Q: The target is a pentapeptide repeat-containing protein from Chloroflexota.

Target sequence: MKSTEMTYTEFDSRLFKLHNLVMDPEHFKLLDGTADDLTKWHRSNSPLQLDLKSADLSGRDLSGRDFSRAMLDRVNFSGSNLDDAVFTEARMRYADFSGASMNRAILYRSNCAGANLTDTDLAGASLYRCVLREAVISGANFKAAKIYKVAWPEGYDVSAYG

Starting minibinder: MSKKELKKIILQLKLQADKLFAQLQKMKAKDKNANKSPKFKEIAEELKEFNALFQKKVKQLAESSSDSSAEIESLQKFGKDLAEDIKEIKQ

A: All structures and effects on binding here are computed, not measured, and reflect a prediction model's judgement of the interface.

Q: What does L15K/F21Y do to the binder?

A: It makes a much poorer predicted binder, with no reliable placement on the target. In the starting design, these first-helix residues touch the target: L15 meets R69, and F21 meets Y108 and Y128. Lysine may repel the arginine, or the added hydroxyl may crowd the tyrosines, but their effects can't be separated. The starting design remains the incumbent, the best so far, on which each variant is built.

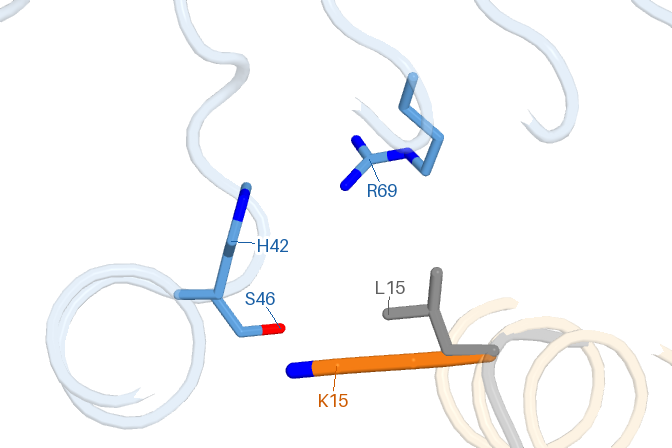
L15K laid onto the earlier pose near target H42, S46 and R69, with the old side chain gray, the new one orange and target residues blue. Each close-up shows one of several predicted models, with close polar atoms joined by dashes; only those that persist from model to model count as bonds in the text.

Q: How about K14E, in the same helix?

A: It is predicted to diminish binding sharply. Binder K14 forms a salt bridge with target E89, though it also lies near the positive R109. The variant has no dependable pose, plausibly because glutamate turns that salt bridge into repulsion.

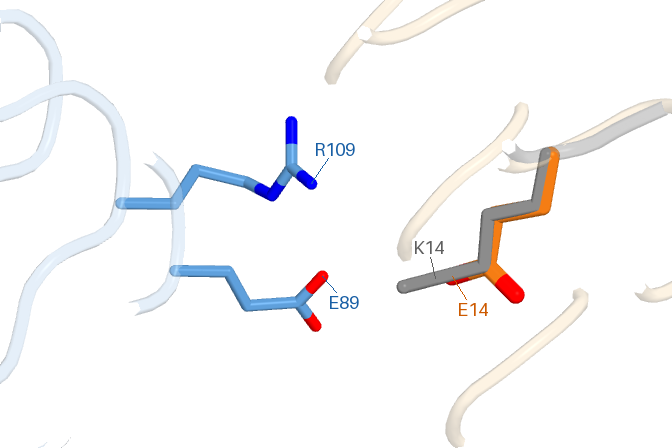
K14E laid onto the earlier pose, with target E89 and R109.

Q: And F78Y, in the third helix?

A: Predicted binding is about the same. Either ring rests against target R109, and the hydroxyl finds no new partner. A tie leaves the incumbent in place, so F78 stays.

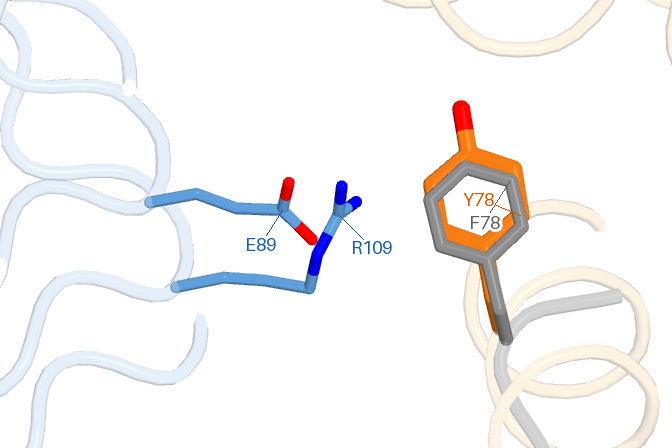
F78Y with target E89 and R109.

Q: What comes of Q25L?

A: There is little change in predicted binding. Binder Q25 lies against target I106, Y108 and S126, hydrogen bonding to the serine. Leucine gives up that bond but keeps those neighbours and reaches Y128, while binder D18 loses its salt bridge to target R109. Extra nonpolar contact may offset the losses.

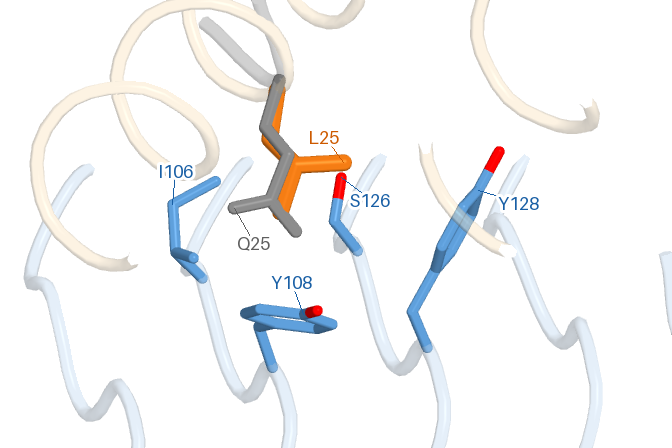
Q25L among target I106, Y108, S126 and Y128.

Q: How does L15I/D85N fare?

A: This is a far poorer predicted binder, and its placement is uncertain. Besides altering the leucine beside target R69, it neutralizes D85 in the third helix. That aspartate nestles among target Y108, Y128 and R129, with a hydrogen bond to Y108 and a salt bridge to R129. Losing its charge is a plausible cause, though the pair doesn't isolate it.

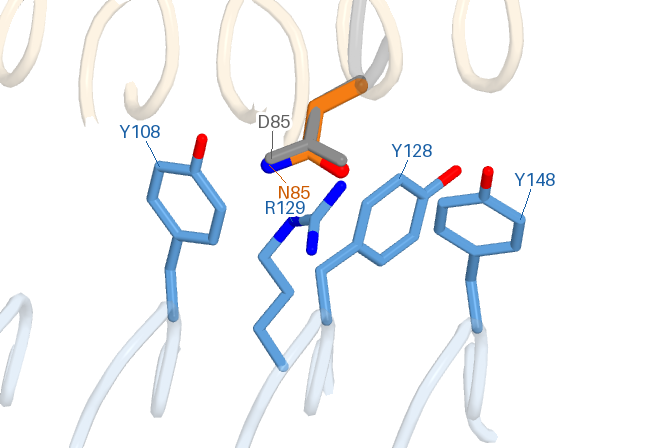
D85N laid onto the earlier pose, with target Y108, Y128, R129 and Y148.

Q: What about Q25T?

A: Threonine is predicted to diminish binding greatly. It still touches target I106 and S126 but loses the hydrogen bond and the Y108 contact, and the bridge from binder D18 to target R109 goes too. Leucine also lost both polar links without harm, so shorter reach or threonine's poor fit in helices seems the likelier cause.

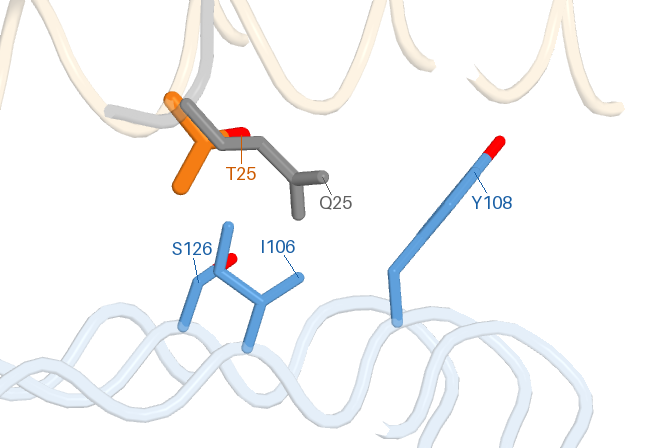
Q25T with target I106, Y108 and S126.

Q: What happens with E88K?

A: The result is a much poorer predicted binder that settles into no convincing pose. Binder E88, late in the third helix, lies against target Y128 and Y148. A positive charge may be unwelcome with target R129 and K149 in the vicinity.

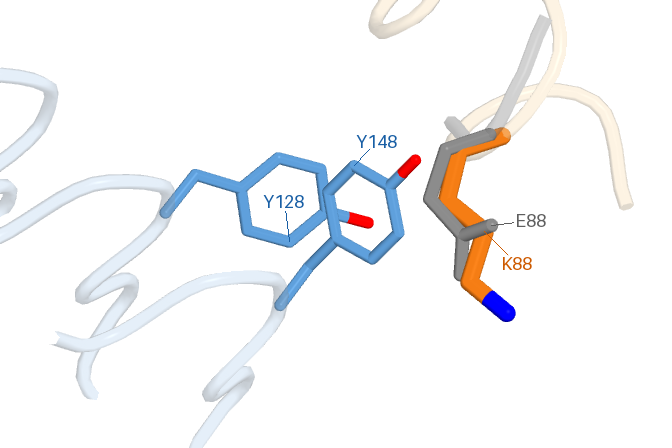
E88K with target Y128 and Y148.

Q: And E88V at the same position?

A: Predicted binding holds roughly level, so the incumbent stands. Valine touches the same tyrosines, and binder E84 gains contact and a hydrogen bond with target Y148. The negative charge at 88 thus looks dispensable, which suggests lysine's trouble lay in its own charge or length.

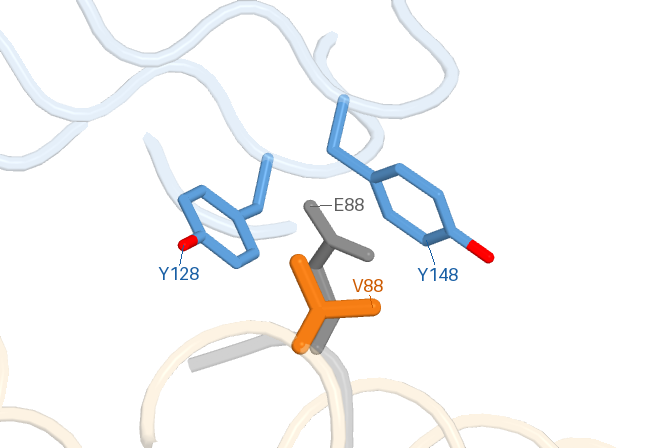
E88V with target Y128 and Y148.

Q: What does D81R do?

A: It is predicted to diminish binding steeply. Binder D81 sits against target R129, making a salt bridge and a hydrogen bond involving the backbone. The variant can't be placed with confidence, probably because it sets arginine against arginine.

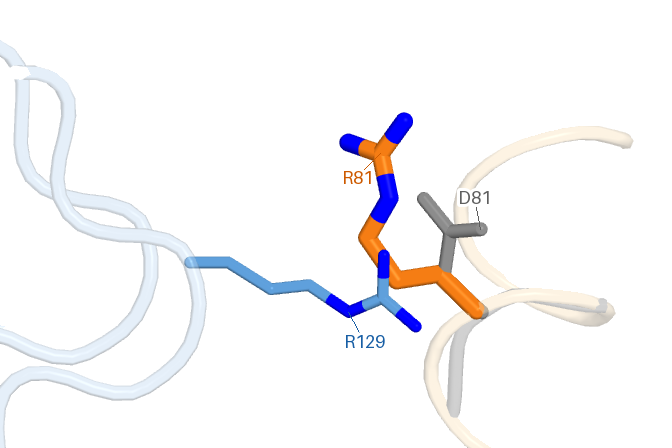
D81R laid onto the earlier pose, with target R129.

Q: What is the effect of F21V/L82V?

A: The pair gives a far poorer predicted binder, without a trustworthy pose. Binder F21 covers target Y108 and Y128, while L82 only grazes Y108. Smaller, branched valines could leave a gap over the tyrosines or unsettle the helices, and neither mutation can be blamed alone.

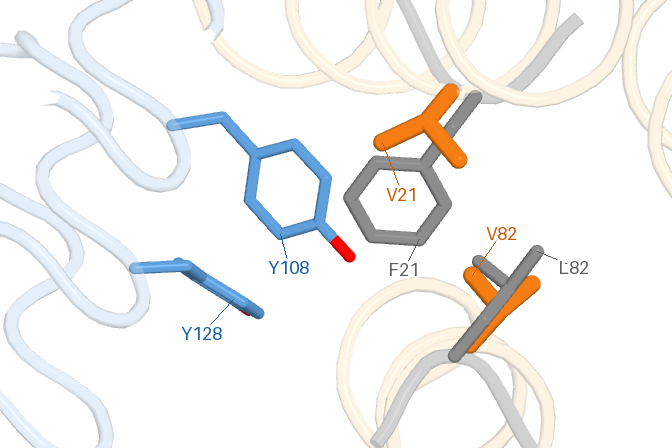
F21V/L82V with target Y108 and Y128.

Q: How about S66T, in a binder loop?

A: It leaves predicted binding essentially unchanged and isn't kept. Neither residue makes lasting contact with the target. Binder L15 slips away from target R69, apparently at little cost.

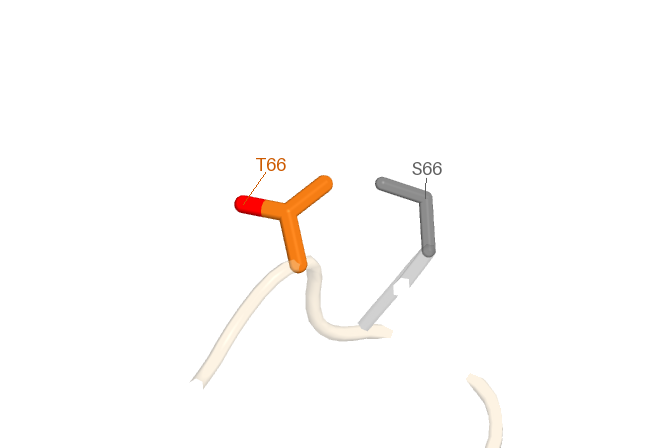
S66T, with the old binder laid onto the new pose and no target residue close enough to draw.

Q: And E84Q?

A: That one is a poorer predicted binder. Binder E84 forms salt bridges with target R129 and K149, whereas glutamine manages only a hydrogen bond to R129. The two are similar in shape, so charge appears to be what matters.

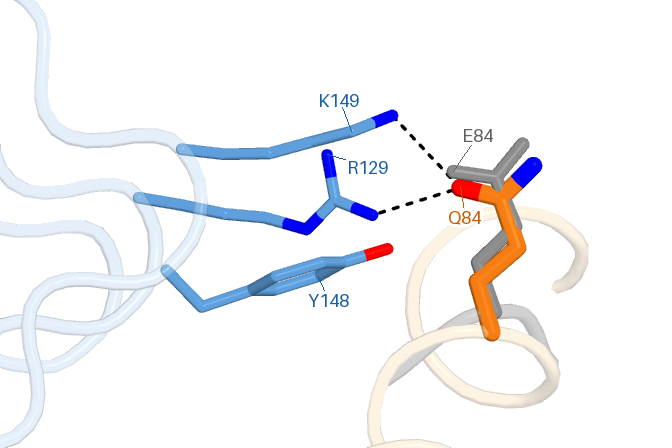
E84Q with target R129, Y148 and K149.

Q: What does K30Y/D81E do?

A: It is predicted to boost binding greatly and becomes the incumbent. Binder K30, in the first helix, had no stable partner, but Y30 leans on target R104 and hydrogen bonds to both it and D84. The longer E81 gives up the backbone hydrogen bond yet forms salt bridges with both target R109 and R129.

Elsewhere, binder D18 loses its bridge to R109, while binder K14 and K77 no longer sit close to the like-charged R109 and R129, respectively. Both mutations add plausible attractions, so the credit belongs to the pair.

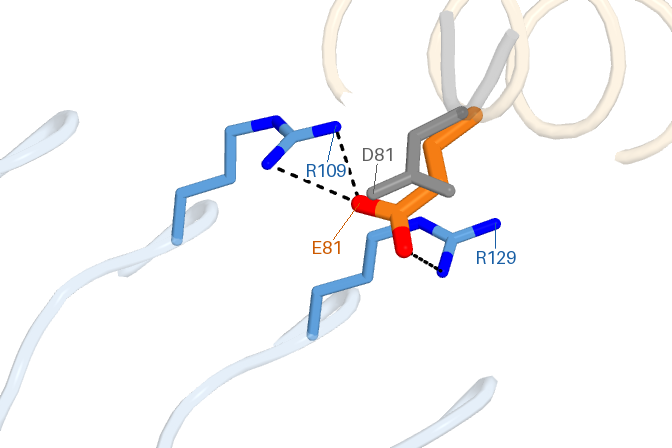
D81E with target R109 and R129.

Q: On that background, what about Q25Y?

A: Tyrosine makes it a much poorer predicted binder, with no reliable pose. The ring may be too bulky for glutamine's place against target I106, Y108 and S126. Taken with leucine and threonine, this suggests a site for medium-sized side chains with enough reach.

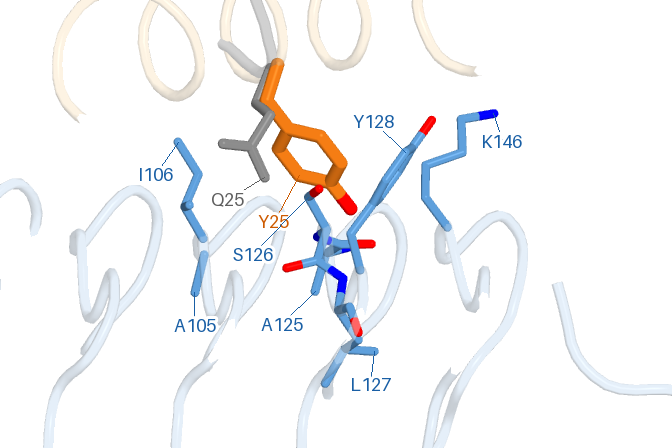
Q25Y laid onto the earlier pose, with target residues including I106, S126 and Y128.

Q: How does D18L fare?

A: It is a better predicted binder and takes over as the incumbent, keeping K30Y/D81E. Binder D18, in the first helix, touched target T88 and lay close to the like-charged E89. Leucine fits against T88, E89 and Y108. It probably helps by removing repulsion and adding nonpolar contact, and the aspartate's bridge to R109 was already gone.

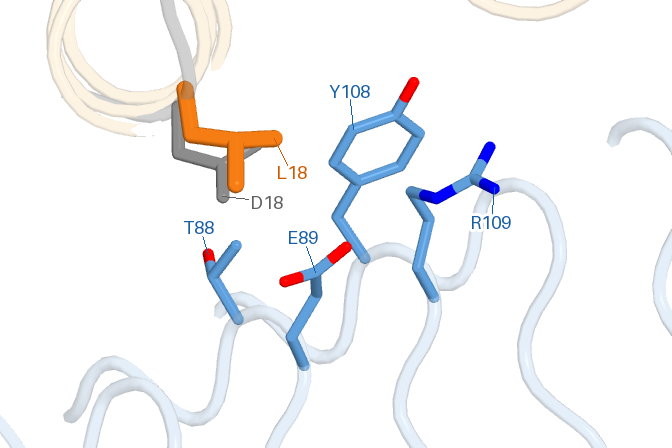
D18L with target T88, E89, Y108 and R109.

Q: What about L15I/K19R?

A: Predicted binding barely moves, and neither mutation is carried forward. Isoleucine keeps leucine's contact with target R69 and adds P47. Binder K19 had no steady partner, and arginine only brushes target H42, R43 and S46. Meanwhile, binder D85 loses touch with target Y128. Tolerance of isoleucine here points toward D85N as the problem in L15I/D85N, although the backgrounds differ.

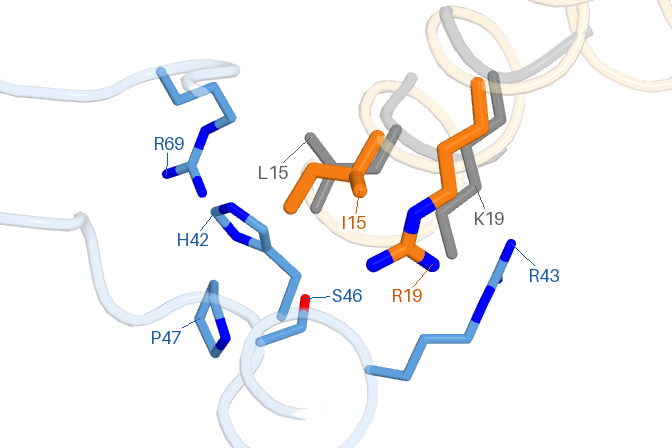
L15I/K19R with target H42, R43, S46, P47 and R69.

Q: And L13G?

A: Glycine is predicted to diminish binding, so L13 stays. Neither residue is in steady contact with the target, so the contacts don't explain this. Glycine may destabilize the first helix, which carries much of the interface.

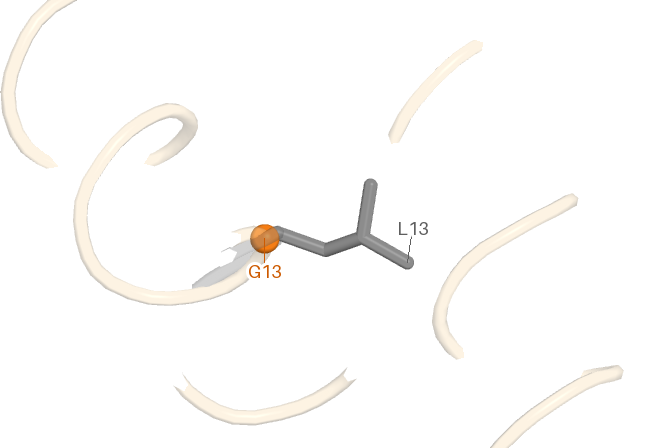
L13G, with no target residue close enough to draw.

Q: Which design comes out best overall?

A: The one carrying D18L/K30Y/D81E, a far better predicted binder than the start, with a confidently modelled interface.

Final sequence: MSKKELKKIILQLKLQALKLFAQLQKMKAYDKNANKSPKFKEIAEELKEFNALFQKKVKQLAESSSDSSAEIESLQKFGKELAEDIKEIKQ

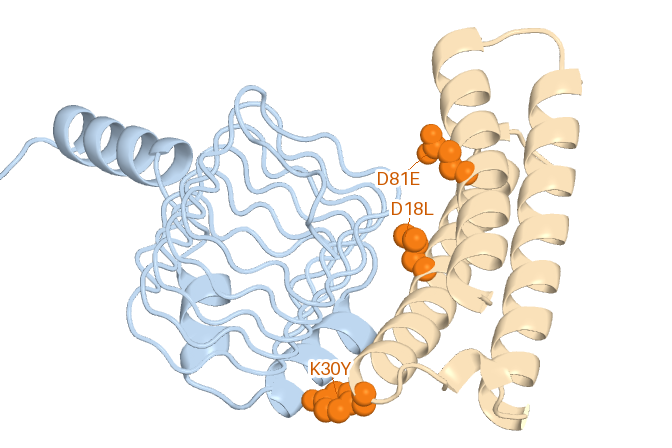
The final complex, with the target pale blue, the binder pale orange and side chains that differ from the start as orange spheres.

Q: What does this target want from a binder?

A: The predictions favor a third helix that offers acidic side chains to the target's arginines: E81 to R109 and R129, and E84 and D85 to R129. Beside them, binder position 78 accepts phenylalanine or tyrosine, and 88 accepts glutamate or valine.

In the first helix, they favor lysine at 14 facing target E89, leucine at 18 against T88 and Y108, and glutamine or leucine at 25 by I106 and S126. Binder F21 covers target Y108 and Y128, and Y30 reaches D84 and R104. The evidence for F21, Y30, E81 and D85 comes from paired mutations, so their individual worth is less certain.

The changes to avoid, by these predictions, are charge reversals at binder positions 14, 81 and 88, loss of the charge at 84, a short or bulky residue at 25, and glycine at 13, even though that position makes no steady contact with the target.